# An antibody Fv against a bacterial DNA polymerase beta domain protein

The starting design is an antibody Fv modelled against the DNA polymerase beta domain region of a bacterial protein.

Target: MGIRELLDQQRSEILRIAAQHGAYNVRVFGSVARGEAQPDSDIDLLVELESSRSLLDRVALMQDLEDLLGIKVEVATEKGLQASIRDRILSEALPL

Starting design: VH: EVQLVESGGGLVQPGGSLRLSCVASGFTFSKYEMNWVRQAPGKGLEWLSYILSRASFAYYADSVKGRFTISRDNAKNSMYLQMNSLRAEDTAVYYCVRQYFGIIEGRVTLADMSWGQGTLVTVSS VL: DIVMTQSPLSLPVTPGEPASISCRSSQSLLSQGRNLLDWYLQKPGQSPQLLIYLASNRASGVPDRFSGSGSGTDFTLKISRVEAEDVGVYYCMQLYDHLTFGQGTRLEIK

All structures and outcomes here come from computation, and none from experiment. Numbering is sequential along each chain. Binder residues are marked VH or VL, and unmarked ones belong to the target.

VH Tyr100, VH Phe101, VH Ile103 and VH Val108 cover the target helix from Leu55 to Gln63, and VH Glu33 forms a salt bridge with its Arg58. VL Tyr96 lies along the preceding loop. At a neighbouring patch, VH Phe57 rests against Phe29, Ala76 and Leu81, while VH Tyr59 hydrogen-bonds to Thr77. Each step modifies the parent, meaning the best design so far.

## Step 1: VH Ser56Lys

Lysine replaces a CDR-H2 serine that grazes Ile85. The variant scores about level with the parent, which is kept. The lysine forms a salt bridge with Asp44, but the cost of desolvating and ordering a flexible side chain may cancel the attraction.

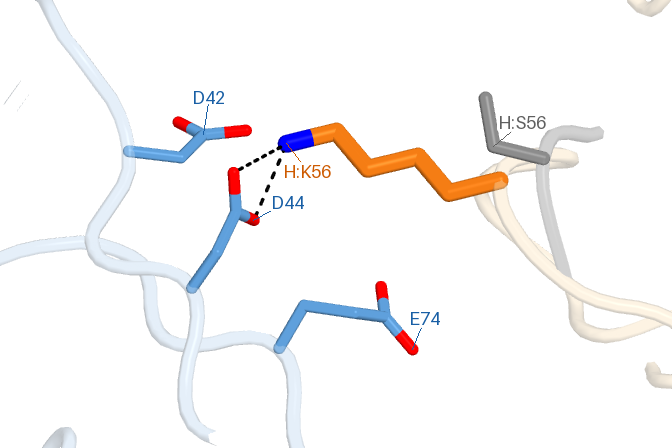
VH Ser56Lys, with the old side chain gray, the new one orange, and target residues Asp42, Asp44 and Glu74 blue. Only one of the repeated predictions is pictured each time, with dashes for its possible hydrogen bonds; the text goes by what most predictions agree on, which may be fewer bonds.

## Step 2: VH Ala55Thr

VH Ala55, which has no lasting target contact, becomes threonine. Predicted affinity is essentially unchanged, and alanine stays. The threonine only brushes Glu74, probably too lightly to matter.

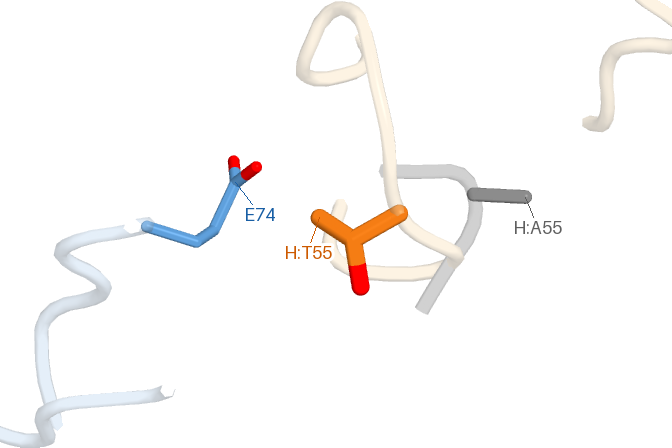
VH Ala55Thr beside Glu74.

## Step 3: VH Gly106Glu/Arg107Lys/Leu110Ile

These substitutions fall in CDR-H3, where the glycine skims Gln63 and Glu66, the arginine leans on Gln63, and the leucine just reaches Leu56. The prediction is a near tie, so the parent remains. None of the new residues holds a target contact. Elsewhere, hydrogen bonds appear at Arg58 and Glu74 while one at Ser54 and some packing vanish, perhaps an even exchange.

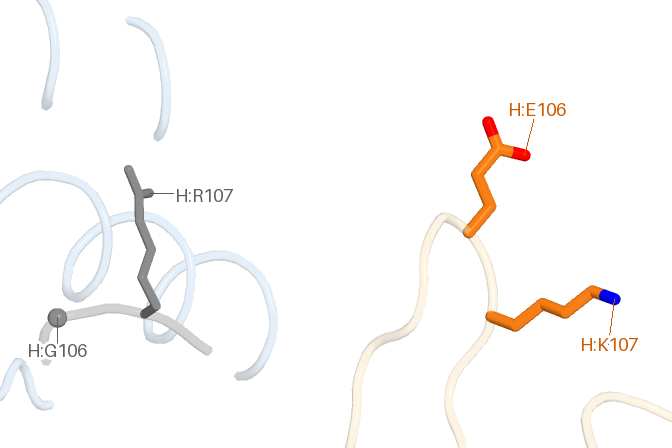
VH Gly106Glu/Arg107Lys, with no target residue near enough to show.

## Step 4: VH Gly106Tyr

The same glycine, at the edge of Gln63 and Glu66, becomes tyrosine. Predicted binding is much the same, and the substitution is dropped. The ring makes only glancing contact with Gln63 and apparently finds nowhere to bury itself.

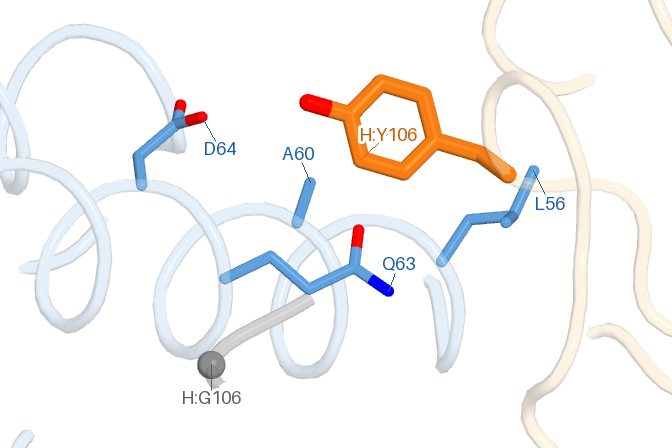
VH Gly106Tyr with Leu56, Ala60, Gln63 and Asp64.

## Step 5: VH Glu33Asp/Leu52Glu and VL Tyr96Leu

In the parent, VH Glu33 pairs with Arg58, and VH Leu52 lightly touches Arg58 and Val75. VL Tyr96 covers Ser52 through Ser54 and hydrogen-bonds to the backbones of Ser52 and Leu55. The variant scores far below the parent and is discarded.

Its placement on the target is too uncertain for contacts to be read. Shortening the acid, adding a charge and removing an aromatic ring could each be costly, but their effects cannot be separated.

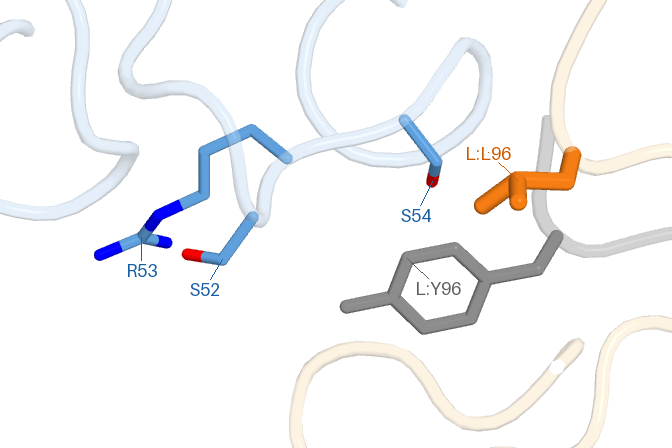
VL Tyr96Leu with Ser52, Arg53 and Ser54.

## Step 6: VH Ser56Pro and VL Gln32Tyr/Asp97Pro

VL Gln32 rests on Leu56, while VH Ser56 and VL Asp97 make marginal contact with Ile85 and Leu55, respectively. The combination comes out behind in the prediction and is not kept.

The VH proline settles against Ile85, the VL proline still only grazes Leu55, and the tyrosine hydrogen-bonds to Arg53 and Asp57. However, VL loses its hydrogen bonds to Ser52 and Ser54. Those losses, or the prolines' restriction of the backbone, may outweigh the gains, and no single substitution can be blamed.

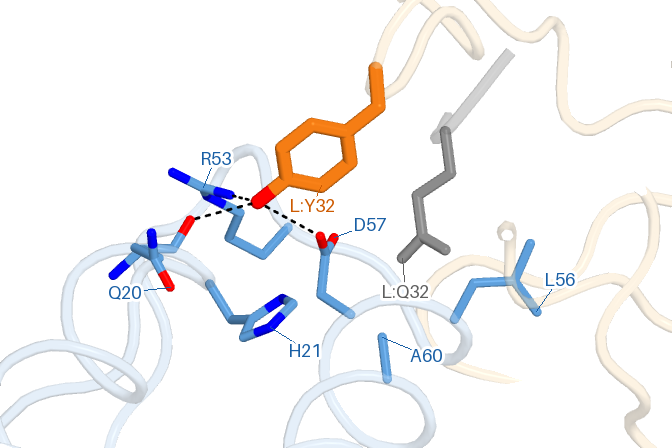
VL Gln32Tyr with target residues including Arg53, Leu56 and Asp57.

## Step 7: VH Gly106Asp

Aspartate takes the place of the glycine bordering Gln63 and Glu66. Predicted affinity hardly moves, and the parent stands. The aspartate finds no stable partner. With glutamate and tyrosine also tolerated, this position probably faces solvent.

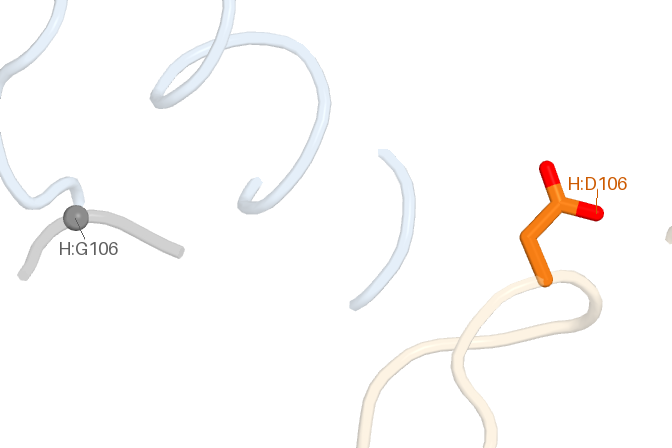
VH Gly106Asp, with no target residue within drawing range.

## Step 8: VH Leu52Ile

The leucine that brushes Arg58 and Val75 is exchanged for its isomer. The variant scores on a par with the parent and is set aside. Isoleucine sits against Glu74, and its similar size and nonpolar character likely make it an equivalent filler.

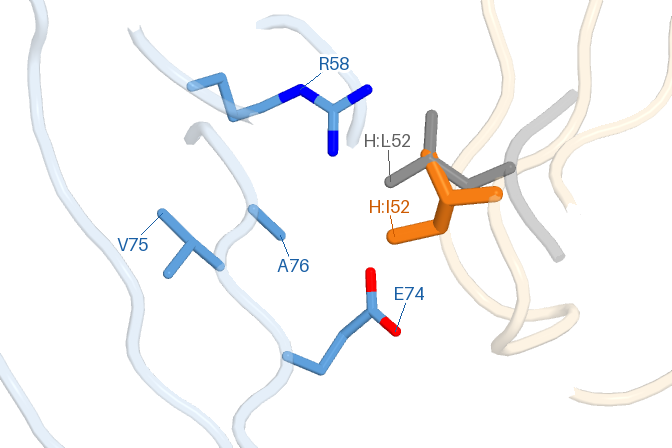
VH Leu52Ile among Arg58, Glu74, Val75 and Ala76.

## Step 9: VH Leu52Lys

Lysine now replaces that leucine beside Arg58 and Val75. The substitution is predicted to impair binding, so leucine stays. The lysine makes a salt bridge with Glu74 but also approaches the positive Arg58. Repulsion and desolvation plausibly cost more than the ion pair returns.

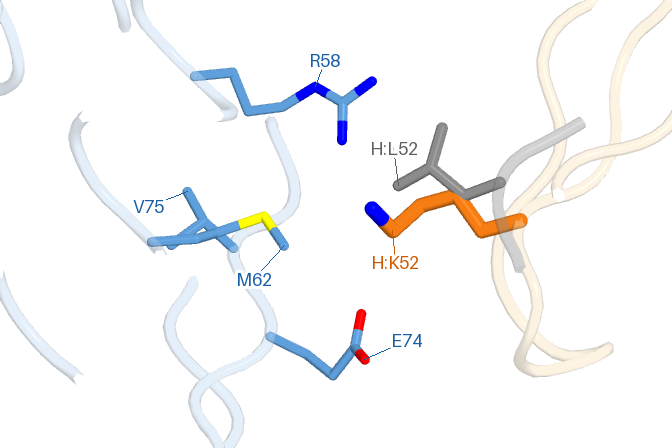
VH Leu52Lys with Arg58, Met62, Glu74 and Val75.

## Step 10: VH Tyr50Phe

This substitution removes the hydroxyl from a tyrosine in slight contact with Leu55 and Arg58. Predicted binding is weaker, and tyrosine is retained. No reliable pose emerges to explain why. The tyrosine does hydrogen-bond to Arg58 in steps 3 and 9, which suggests that its hydroxyl helps accommodate that charge.

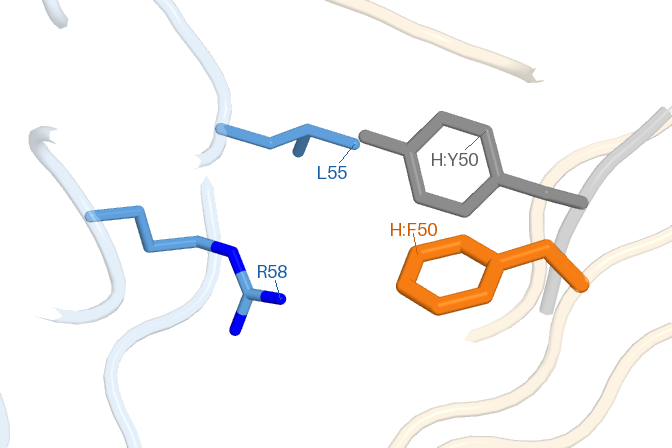
VH Tyr50Phe with Leu55 and Arg58.

## Step 11: VH Ala58Thr

VH Ala58, lightly touching Gly80 and Gln82, becomes threonine. The variant scores below the parent and is dropped. Threonine hydrogen-bonds to Gln82, but packing is lost between VH Tyr59 and Lys79, VH Ile103 and Met62, and VH Val108 and Val59. The larger side chain may shift how the Fv sits.

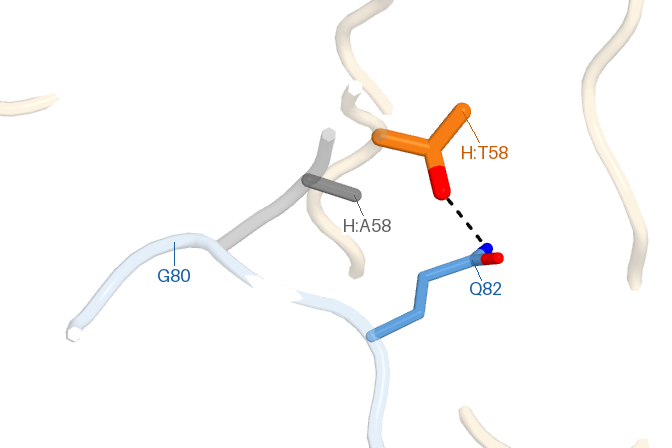
VH Ala58Thr beside Gly80 and Gln82.

## Step 12: VH Ala58Leu

Leucine replaces the same alanine next to Gly80 and Gln82. Predicted affinity is lower, and alanine again stays. Leucine merely grazes those residues, and despite gains at Glu74, Asp57 and Leu56, the same packing disappears as with threonine. Since a polar and a nonpolar replacement behave alike, size is the likelier problem.

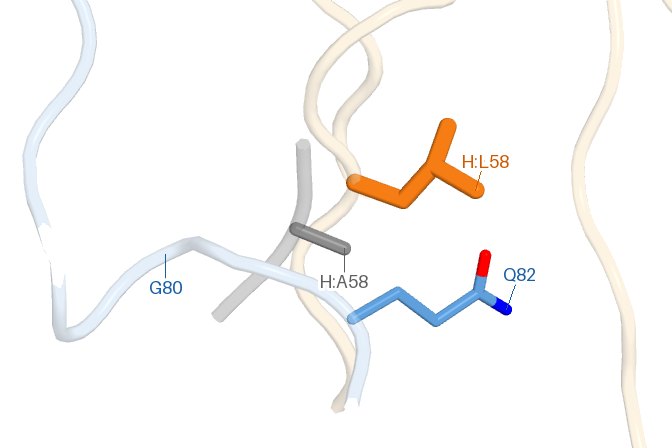
VH Ala58Leu beside Gly80 and Gln82.

## Step 13: VH Ser53Thr

A methyl group is added to a CDR-H2 serine that only just reaches Glu74. The variant scores above the parent and takes its place.

The threonine hydrogen-bonds to Glu74. Nearby, VH Arg54 meets Asp44, and VH Ser56 bonds backbone to backbone with Gln82. On the helix, VH Ile103 trades Met62 for Gln63, and VH Val108 leaves Val59. Threonine's branching may hold the hydroxyl toward the carboxylate and steady the loop.

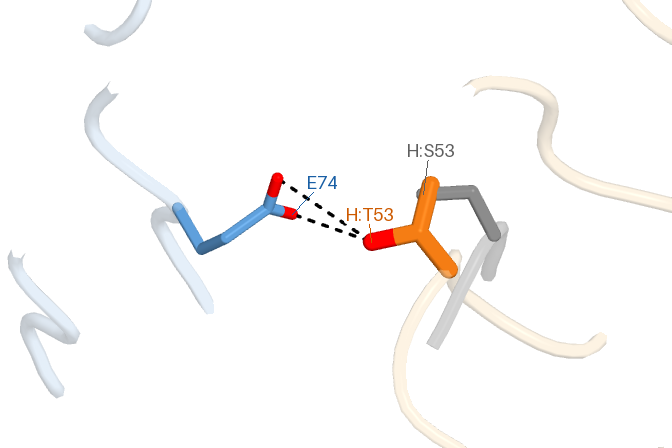
VH Ser53Thr beside Glu74.

## Step 14: VH Ile103Arg

In the new parent, VH Ile103 lies across Leu56, Val59, Ala60 and Gln63. Replacing it with arginine is predicted to improve binding, and the substitution is carried forward with VH Ser53Thr.

The arginine hydrogen-bonds to Gln63 and forms salt bridges with Asp64 and Asp67. VH Phe57, VH Tyr60 and VH Phe101 also gain contacts with Gly80, Gln82 and Leu55, respectively. The target surface turns from nonpolar to acidic along this helix, and a long cationic side chain seems suited to reaching the acidic end.

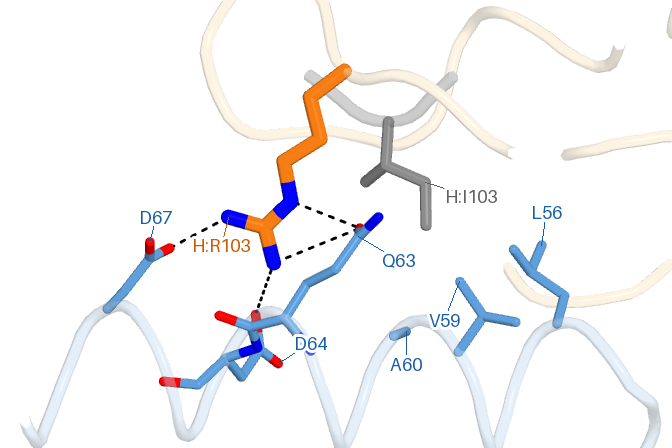
VH Ile103Arg with Leu56, Val59, Ala60, Gln63, Asp64 and Asp67.

## Step 15: VL Tyr96Phe/His98Phe/Leu99Phe

Three CDR-L3 residues become phenylalanine. In the parent, VL Tyr96 rests on Ser54 and hydrogen-bonds to the backbones of Ser52 and Leu55, while the other two have no persistent target contact. The variant comes out ahead in the prediction, and all three substitutions are kept.

VL Phe96 gives up the hydrogen bond to Ser52 but lies against Ser52 and Ser54 and retains the backbone bond to Leu55. VL Phe98 and VL Phe99 both close in on Leu55. Elsewhere, VH Val108 regains Val59, and VH Arg103 bonds to the Ala60 backbone while losing its salt bridge with Asp67. Fuller burial of Leu55 is a likely source of the gain, though no substitution is tested alone.

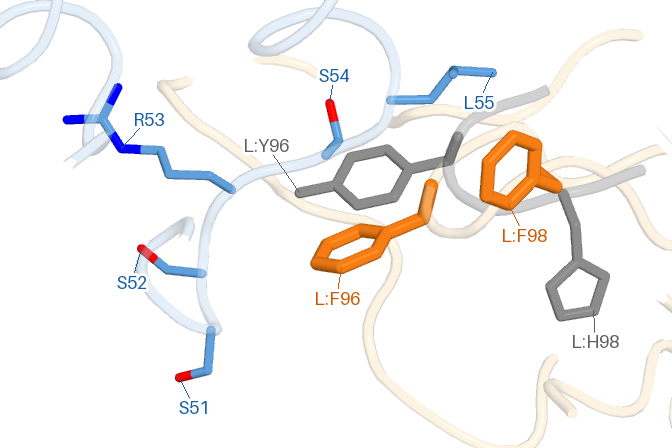
VL Tyr96Phe/His98Phe with the target segment from Ser51 to Leu55.

## The design with VH Ser53Thr/Ile103Arg and VL Tyr96Phe/His98Phe/Leu99Phe

The product of step 15 is the best design overall. It scores far above the starting design, and its interface is modelled with confidence.

Final design: VH: EVQLVESGGGLVQPGGSLRLSCVASGFTFSKYEMNWVRQAPGKGLEWLSYILTRASFAYYADSVKGRFTISRDNAKNSMYLQMNSLRAEDTAVYYCVRQYFGRIEGRVTLADMSWGQGTLVTVSS VL: DIVMTQSPLSLPVTPGEPASISCRSSQSLLSQGRNLLDWYLQKPGQSPQLLIYLASNRASGVPDRFSGSGSGTDFTLKISRVEAEDVGVYYCMQLFDFFTFGQGTRLEIK

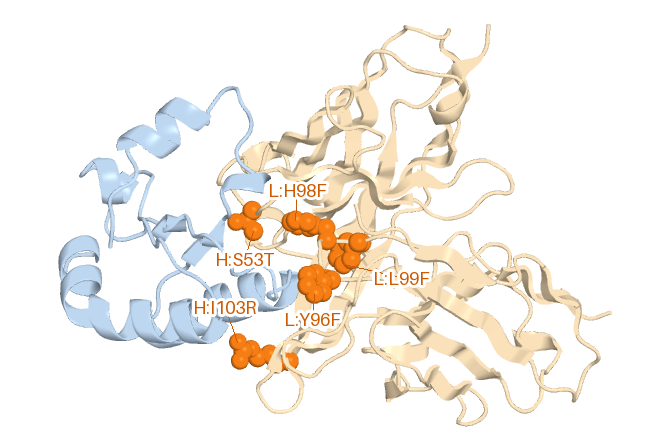
The final complex, with the target pale blue, the binder pale orange, and side chains that differ from the start as orange spheres.

## What the predictions favor

On the target helix, the predictions favor nonpolar cover for Leu55, Leu56 and Val59, supplied by VH Phe101, VH Val108, VL Phe98 and VL Phe99. Toward Gln63 and Asp64, they prefer arginine to isoleucine at VH position 103. A ring at VL position 96 lines the preceding loop, and its hydroxyl is dispensable alongside the neighbouring phenylalanines.

Around Arg58 and Glu74, the favored arrangement has threonine at VH position 53, tyrosine at VH position 50 and an aliphatic residue at VH position 52, with the VH Glu33 salt bridge retained. VH Arg54 pairs with Asp42 and Asp44, while VH Phe57 and VH Tyr59 cover the patch around Ala76 and Gly80, although these residues are never varied.

The predictions argue against placing a charge at VH position 52, enlarging VH Ala58 or removing the VH Tyr50 hydroxyl. The substitutions tried at VH positions 55, 56 and 106 bring no evident gain. A new salt bridge or hydrogen bond is not enough in itself, and appears to help only when it suits the surrounding charges and the available space.